# Mutating a minibinder against a bacterial HAD family phosphatase

The starting design is a 63-residue minibinder whose three helices and adjoining loops sit against a largely helical surface of its target, a bacterial HAD family phosphatase. All structures and outcomes here are computed predictions, untested by experiment.

Target sequence: MIQALLLDFDGVVANTMPYHIAAWREVFSPLGIQLDPMDVYLREGSSANNIGRSILQKSNIQLPEKKIQELIDKKRQLYRQRTKAKLQEGIEELVAMAKSKKLKVALVTGSTWNTICTVLKDPFRSEFNLVITADDVSRNKPDPEPYLKAAEKIGVAPQQCLVVENAPYGIQAAKAAGMRCVAIQSTLPKEHLQGADWIFTDLHEMMSQFDLILNHRDQVETLT

Starting design: MPEGFSELDRMFYDVKQGVEAGRVDPALFHRLADELADHPEDSDEELEARLRAEIERYEREHQ

Predicted complex (target, then binder):
């Protein structure tokens, strides 16, 4: 029986991805890199540090360590100063629905508080029983550590956790943690979300199936 | 946490650790989050100064 809802942030709790892409484009453009947004989307859930380094490596651009850190810090600053991200449509209702069913609710993000505070404010912020940020873990998504740490800290077994994600790394992390996973097509089309137990267009579609999802029992075999 | 994290990140992390250990009132953490959210145009340096002032005020009041 599901007892906890574990939510990713970017593209699940908040519509942040367009602003992350804009910030990355701005810091990479002076280097002659024309950012492919897919390089960010497919790596979402890892840290900004990992994403930035992956893009530099793909572009065969070598920078001194100090310059890499400066580029990543600039991206974070631009994002903070320019973001107009809002809460994802349906997220307040989903959290309220989970709370009404006595579920624990946690946020599990590859970002830090410095980044998420721009959108995640009281009173909604206080609805979360726990927030796991990038600095709380040694390994980011796709490693299961972020989700396992959340489950441990809220006192719920992994098999009783439901994860809501929008990115392959997050889905991989959830499944590696032994958790059930809903994927939302807020950023990527369903072709990239196939590891999830359920795929929905948005949070409203997910909520229309919420009781079925919470009452789902594993069978020896299930027909897709 | 000196690698890959900013000074702002470190300040939030340190206060969060104090809250989890029972040494710091959660209200300080919420105050830092609000200061950051209320000043989106400030530079990192300006935000660091604001957060430091809040932490120092808290420490004086909770000696």
């Amino acid at each position: 029986m599901i007892q906890a809802l574990l939510l990713d942030f970017d593209g699940v709790v908040a519509n942040t991805m367009p602003y992350h892409i804009a910030a990355w484009r701005e810091v990479f453009s002076p280097l002659g890199i024309q950012l492919d947004p897919m390089d960010v989307y497919l790596r979402e859930g890892s840290s900004a540090n990992n994403i930035g380094r992956s893009i530099l490596q793909k572009s065969n651009i070598q920078l001194p360590e100090k310059k890499i850190q400066e580029l990543i810090d600039k991206k974070r600053q631009l994002y903070r100063q320019r973001t107009k991200a809002k809460l994802q449509e349906g997220i307040e209702e989903l959290v309220a629905m989970a709370k009404s069913k006595k579920l624990k609710v946690a946020l599990v993000t590859g970002s830090t508080w410095n980044t998420i505070c721009t959108v995640l404010k009281d009173p909604f912020r206080s609805e979360f029983n726990l927030v796991i940020t990038a600095d709380d873990v040694s390994r980011n998504k796709p490693d299961p550590e972020p989700y396992l740490k959340a489950a441990e800290k809220i006192g719920v077994a992994p098999q009783q956790c439901l994860v809501v994600e929008n990115a392959p790394y997050g889905i991989q992390a959830a499944k590696a943690a032994g958790m059930r996973c809903v994927a939302i097509q807020s950023t990527l089309p369903k072709e990239h979300l196939q590891g999830a137990d359920w795929i929905f267009t948005d949070l409203h579609e997910m909520m229309s199936q919420f009781d079925l999802i919470l009452n789902h029992r594993d069978q020896v075999e299930t027909l897709t | 946490m000196p690698e890959g994290f900013s000074e702002l990140d470190r300040m939030f992390y340190d206060v969060k650790q104090g809250v989890e250990a029972g040494r710091v009132d959660p209200a300080l953490f919420h105050r830092l989050a609000d200061e950051l959210a209320d000043h989106p145009e400030d530079s990192d340096e300006e935000l660091e100064a604001r957060l430091r002032a809040e932490i120092e005020r808290y420490e004086r009041e909770h000696q």

The binder's Phe5, Leu8, Asp9 and Phe12 cover the area around target Thr112, Trp113 and Asn114, and its Phe29 also meets Trp113. Binder Lys16 pairs with target Asp136, while the second loop region and helix 3 gather around target Arg80.

Each trial mutates the parent, meaning the best binder so far.

## Trial 1: Gly4Glu + Asp9Glu

Gly4, in the opening loop, hydrogen-bonds through its backbone to target Arg76, and Asp9 in helix 1 bonds to target Thr112. The variant is predicted to perform far worse than the parent. Glu4 touches target Asn49, and Glu9 forms a salt bridge with Arg76, but both original hydrogen bonds disappear. The longer glutamate may overshoot Thr112's hydroxyl.

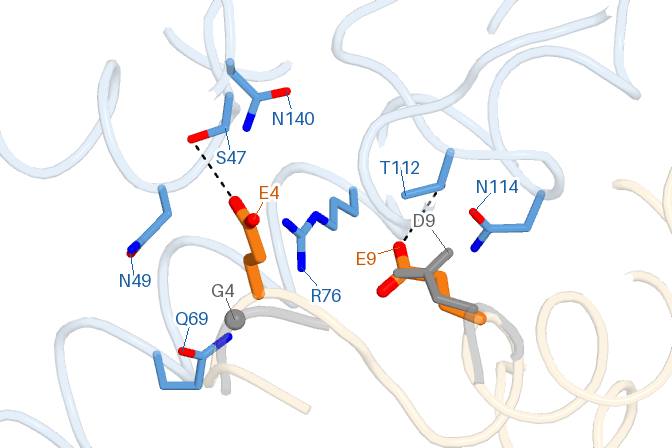
Gly4Glu + Asp9Glu near target Asn49, Arg76 and Thr112, with old side chains gray, new ones orange and target residues blue. Dashes in these pictures mark polar contacts in a single prediction; the description keeps to bonds found in a majority of the models.

## Trial 2: Leu8Tyr + Glu41Ala

Leu8 in helix 1 rests against target Asn114, while loop residue Glu41 grazes target Gln81. Against the parent, the pair is predicted to make a much poorer binder. Tyr8 hydrogen-bonds to Asn114 and Ala41 stays peripheral, but binder Phe12 and Leu36 lose target Cys117 and Arg80, respectively. The ring may disturb neighbouring packing.

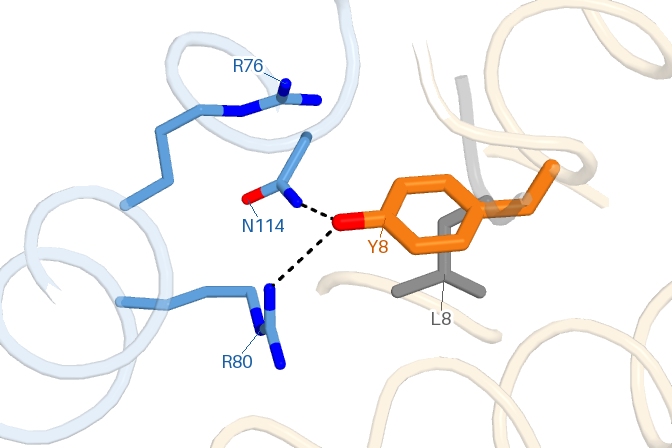
Leu8Tyr with target Arg76, Arg80 and Asn114.

## Trial 3: Phe5Leu + Ala37Ile

Loop residue Phe5 lies across target Thr112, Ala134 and Asp135; Ala37 in helix 2 skims target Cys117 and Lys121. If these mutations are made, binding is likely to be much poorer. Ile37 reaches Lys121, but Leu5 retains only Asp135, and binder Asp34 loses its salt bridge to target Arg125. Leucine probably cannot cover the surface that a flat ring does.

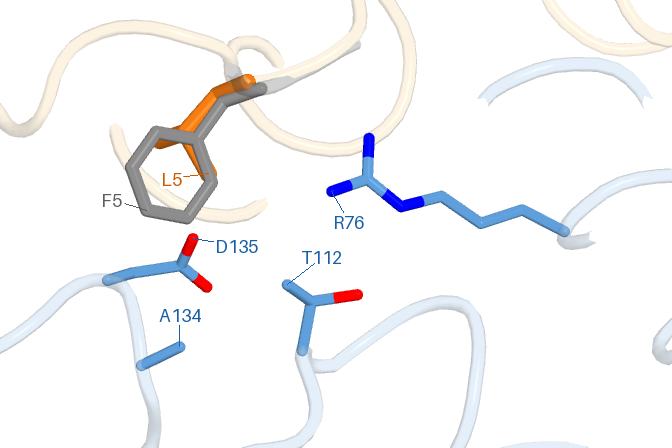
Phe5Leu with target Thr112, Ala134 and Asp135.

## Trial 4: Ser6Glu + Leu8Lys

Loop residue Ser6 brushes target Arg76 and Asn114, and Leu8 leans on Asn114. The variant is expected to fall far short of the parent in binding. Glu6 pairs with Arg76 but also approaches target Asp73, so repulsion may offset the gain. Lys8 keeps the Asn114 contact, perhaps at the cost of partly burying a charge.

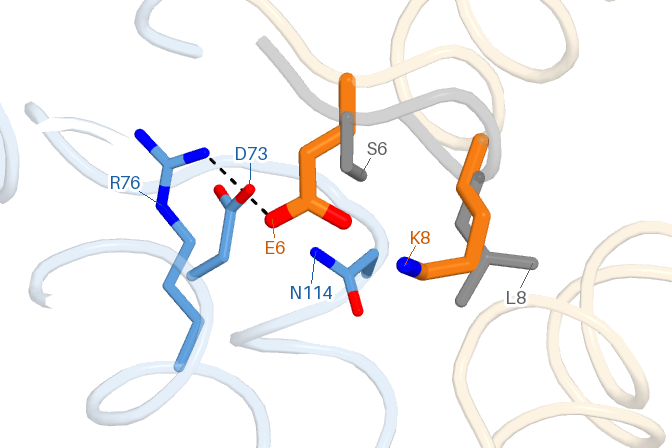
Ser6Glu + Leu8Lys with target Asp73, Arg76 and Asn114.

## Trial 5: Gly4Asp + Phe29Trp

Gly4 offers its backbone to target Arg76, and Phe29 in helix 2 meets target Trp113. As modelled, the variant performs far worse than the parent. Trp29 keeps its partner, whereas Asp4 exchanges the Arg76 bond for one to target Asn49. The loop may need glycine's flexibility, though the larger ring at position 29 could also matter.

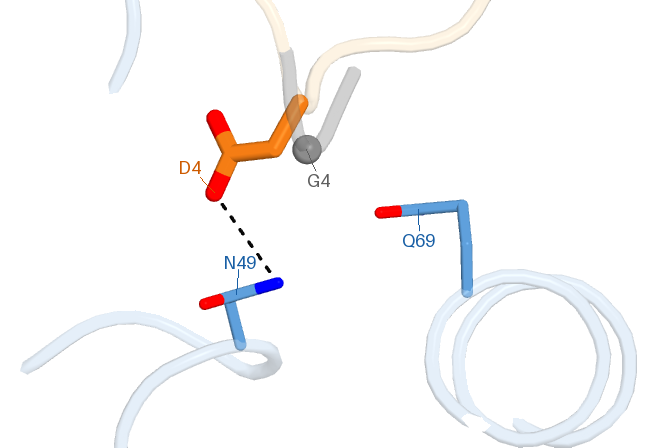
Gly4Asp with target Asn49 and Gln69.

## Trial 6: Leu8Gly + Glu20Lys

In helix 1, Leu8 touches target Asn114, and Glu20 pairs with target Lys153 while lying near target Asp136. The mutations are predicted to leave a far weaker binder. Gly8 hardly reaches Asn114, and Lys20 faces Lys153 with a like charge. That repulsion and glycine's tendency to loosen helices are both plausible causes.

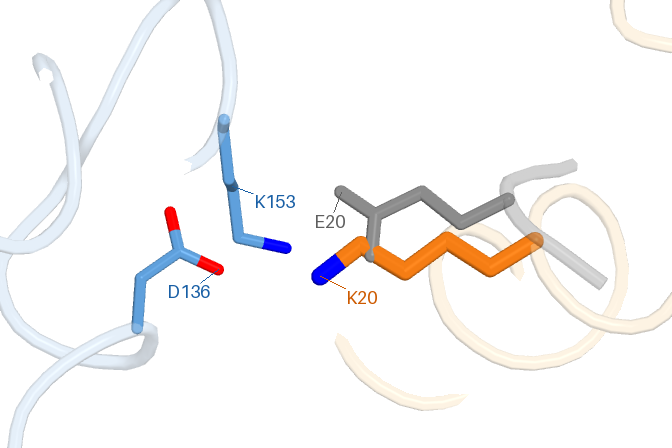
Glu20Lys with target Asp136 and Lys153.

## Trial 7: Asp9Ala + His30Asn

Asp9 hydrogen-bonds to target Thr112; His30 in helix 2 lightly touches target Asp122, Arg125 and Ser126. With both replaced, binding is likely to be poorer. Asn30 gains a hydrogen bond to Arg125, while Ala9 stays against Thr112 without bonding to it. Losing the carboxylate may cost more than the new bond returns.

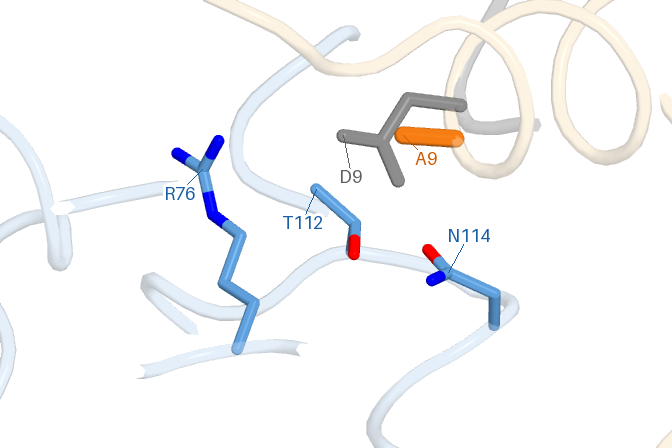
Asp9Ala with target Arg76, Thr112 and Asn114.

## Trial 8: Phe5Tyr + Gln63Gly

Phe5 covers target Thr112, Ala134 and Asp135, and the terminal Gln63 has no lasting partner. The variant is expected to roughly equal the parent in binding, and is not carried forward. Tyr5 preserves the ring's contacts and hydrogen-bonds to the Ala134 backbone; Gly63 remains free. The ring seems to matter more than the added hydroxyl.

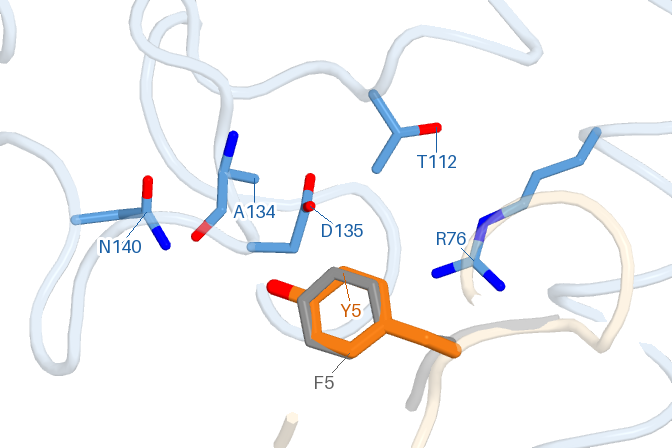
Phe5Tyr with target Thr112, Ala134 and Asp135.

## Trial 9: Phe29Arg + Asp34Glu

In helix 2, Phe29 sits against target Trp113 and Asp34 pairs with target Arg125. The variant's computed performance is far below the parent's. Arg29 still reaches Trp113 but brings positive charge close to Arg125, and Glu34 makes no stable contact. Trading attraction for repulsion probably contributes.

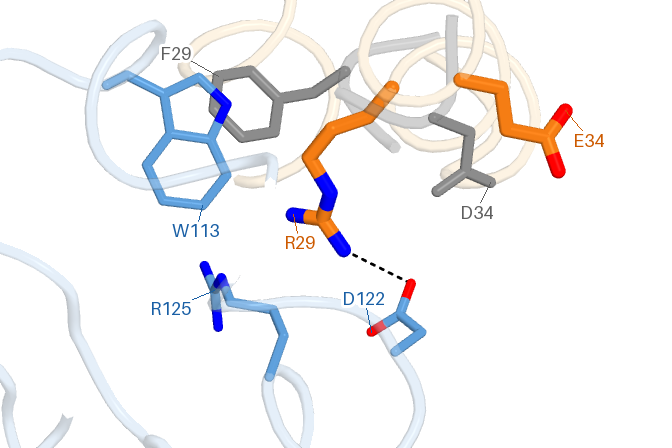
Phe29Arg + Asp34Glu with target Trp113, Asp122 and Arg125.

## Trial 10: Leu8Arg + Asp9Asn

Leu8 and Asp9 engage target Asn114 and Thr112, respectively. Replacing both is predicted to give a much poorer binder. The variant cannot be placed reliably on the target, so contacts offer no explanation. A shift toward positive charge near target Arg76 may be unfavorable.

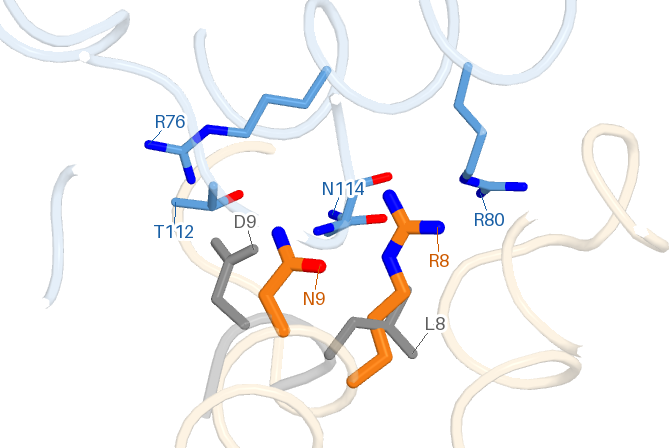
Leu8Arg + Asp9Asn laid onto the parent's pose, with target Arg76, Arg80, Thr112 and Asn114.

## Trial 11: Leu8Pro + Ala37Glu

Leu8 contacts target Asn114, while Ala37 only just reaches target Cys117 and Lys121. If these mutations are made, binding is likely to be far weaker. No trustworthy binding arrangement emerges. Proline lacks a backbone amide hydrogen and could distort helix 1, although its effect cannot be separated from that of Glu37.

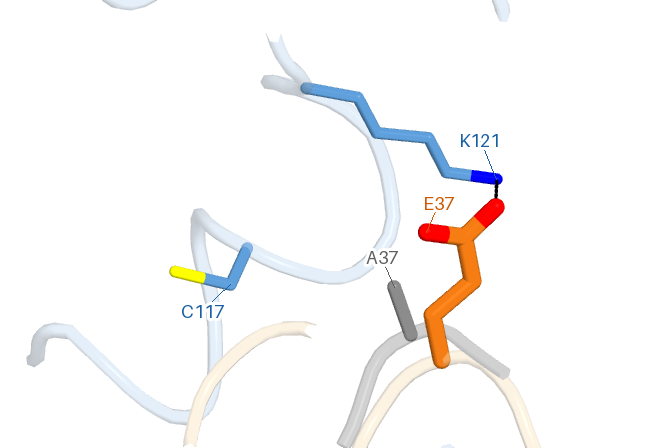
Ala37Glu with target Cys117 and Lys121.

## Trial 12: Leu8Gln + Asp44Trp

Leu8 rests on target Asn114, and Asp44 in helix 3 forms a salt bridge with target Arg80. The variant is expected to trail the parent in binding by a wide margin. Gln8 disengages, and Trp44 lies against target Arg76, Gln77 and Asn114. The added bulk apparently cannot replace the lost charge pair and leucine contact.

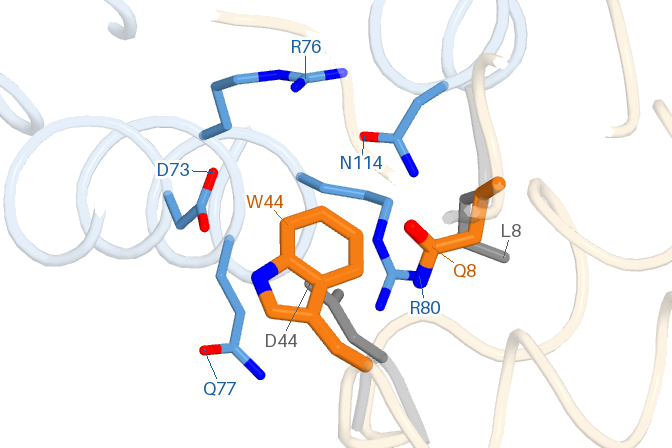
Leu8Gln + Asp44Trp with target Arg76, Gln77, Arg80 and Asn114.

## Trial 13: Glu41Arg + Asp44Asn

Glu41 grazes target Gln81, and Asp44 pairs with target Arg80. The variant is predicted to perform about on par with the parent, which is retained. Arg41 makes backbone-mediated hydrogen bonds with Gln81, and Asn44 bonds to target Gln77 and Arg80. These polar links may compensate for the missing salt bridge.

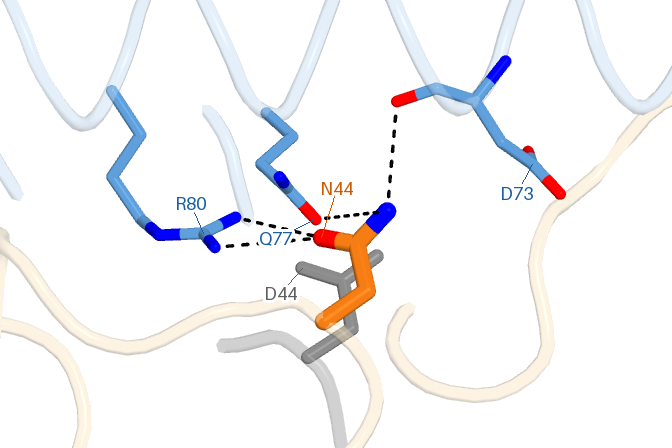
Asp44Asn with target Asp73, Gln77 and Arg80.

## Trial 14: His30Asn + Asp42Glu

His30 skims target Asp122, Arg125 and Ser126, and loop residue Asp42 bonds through its backbone to target Arg80. The pair is predicted to make a better binder, and the variant becomes the parent. Asn30 only brushes Asp122 and Arg125, and Glu42 keeps the same backbone bond, so the contacts do not explain the gain. His30Asn also appeared in trial 7, which hints that Asp9Ala caused that loss.

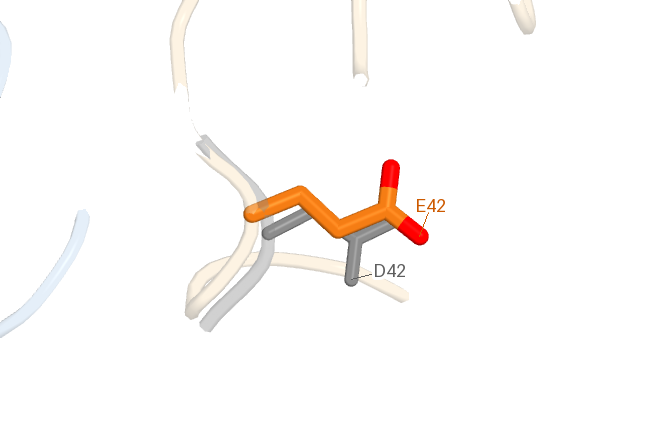
Asp42Glu, with no target residue near enough to be drawn.

## Trial 15: Asp9Asn + Lys16Tyr

In the new parent, Asp9 bonds to target Thr112 and pairs with target Arg76, while Lys16 in helix 1 pairs with target Asp136. With these mutations, binding is likely to be much poorer. The binder adopts a different pose, with Asn9 at target Asn15 and Tyr16 against target Met38, Tyr41 and Pro189. The lost charges probably helped hold the original placement.

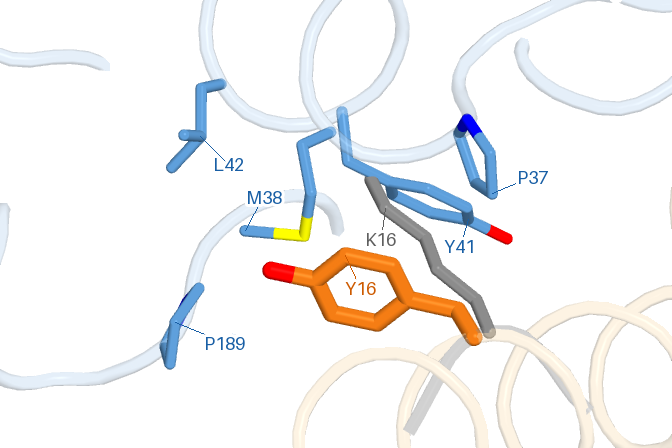
Lys16Tyr, with the parent laid onto the new pose, near target Met38, Tyr41 and Pro189.

## Trial 16: Ala33Leu + Pro40Ala

Ala33 in helix 2 touches target Cys117, and in this parent the loop residue Pro40 only grazes target Arg80 and Gln81. The variant is expected to surpass the parent in binding, and takes its place. Leu33 spans target Trp113, Cys117 and Arg125, while Ala40 settles against Arg80 with a backbone hydrogen bond. Leucine may fill spare room and alanine may relax the loop; either could account for the gain.

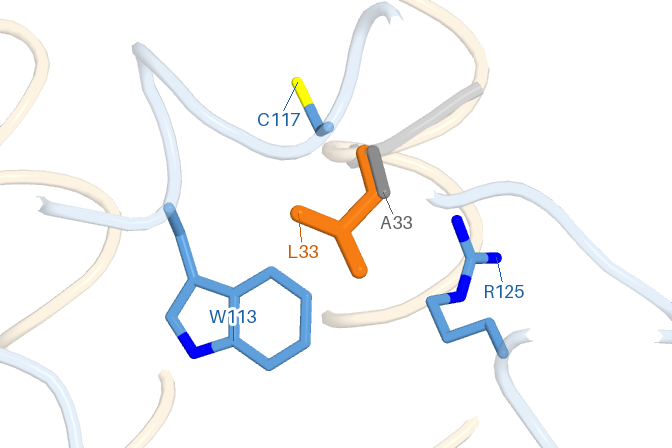
Ala33Leu with target Trp113, Cys117 and Arg125.

## Trial 17: Lys16His + Phe29Ile

Lys16 now bonds to target Thr133 and pairs with target Asp135 and Asp136; Phe29 meets target Trp113. The variant is modelled as performing far worse than the parent. Its position on the target is too uncertain to read contacts from. Short, mostly neutral histidine probably suits the acidic patch poorly, and isoleucine gives up an aromatic face.

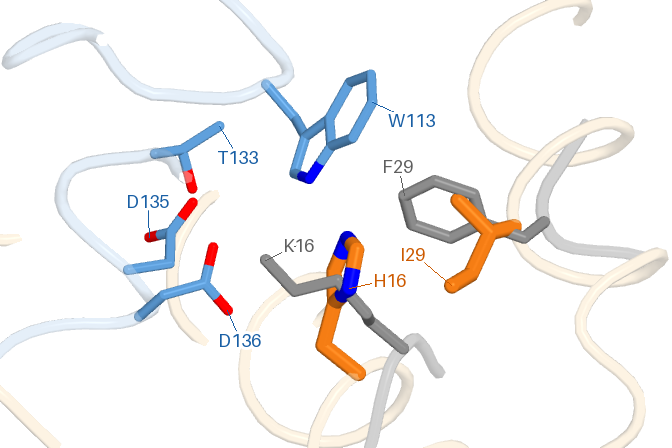
Lys16His + Phe29Ile with target Trp113, Thr133, Asp135 and Asp136.

## Trial 18: Asp9Thr + Ala40Trp

Asp9 links target Arg76 and Thr112, and Ala40 sits against target Arg80. The mutations are predicted to leave a far poorer binder than the parent. No dependable pose is found. Threonine cannot form the salt bridge and tryptophan might crowd the loop, but both explanations are conjecture.

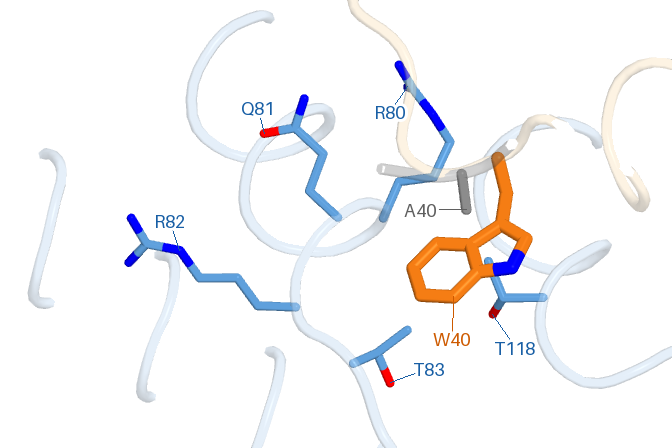
Ala40Trp with target Arg80, Gln81, Arg82, Thr83 and Thr118.

## The final design and what the target favors

The best design comes from trial 16 and carries His30Asn + Ala33Leu + Pro40Ala + Asp42Glu. It is predicted to bind far better than the starting design, with a confidently modelled interface.

Final design: MPEGFSELDRMFYDVKQGVEAGRVDPALFNRLLDELADHAEESDEELEARLRAEIERYEREHQ

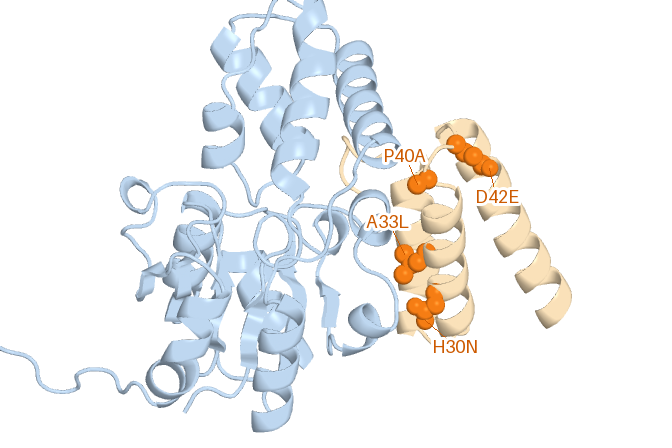
The final complex, with the target pale blue, the binder pale orange and side chains that differ from the start as orange spheres.

Because mutations always come in pairs here, preferences at single positions are inferences. The predictions favor matched charges: binder Asp9 beside target Arg76 and Thr112, Lys16 at target Asp135 and Asp136, Glu20 at target Lys153, and Asp34 at target Arg125. Reach seems to count too, since variants with glutamate at position 9 or 34 fare much worse.

For packing, they favor phenylalanine or tyrosine at binder position 5, Leu8 against target Asn114, and a hydrophobic group of Phe12, Phe29 and Leu33 around target Trp113. Small residues, Gly4 and Ala40, appear to suit the binder loops whose backbones bond to target Arg76 and Arg80. Binder position 44 seems to need a compact polar side chain, aspartate or asparagine.

The predictions argue against replacing binder Leu8 or Asp9, placing positive charge beside target Arg125 or Lys153, and putting an acid at binder position 4 or tryptophan at 40 or 44. A new hydrogen bond or salt bridge is a poor guide by itself, as several variants gain one and are still predicted to bind much less well.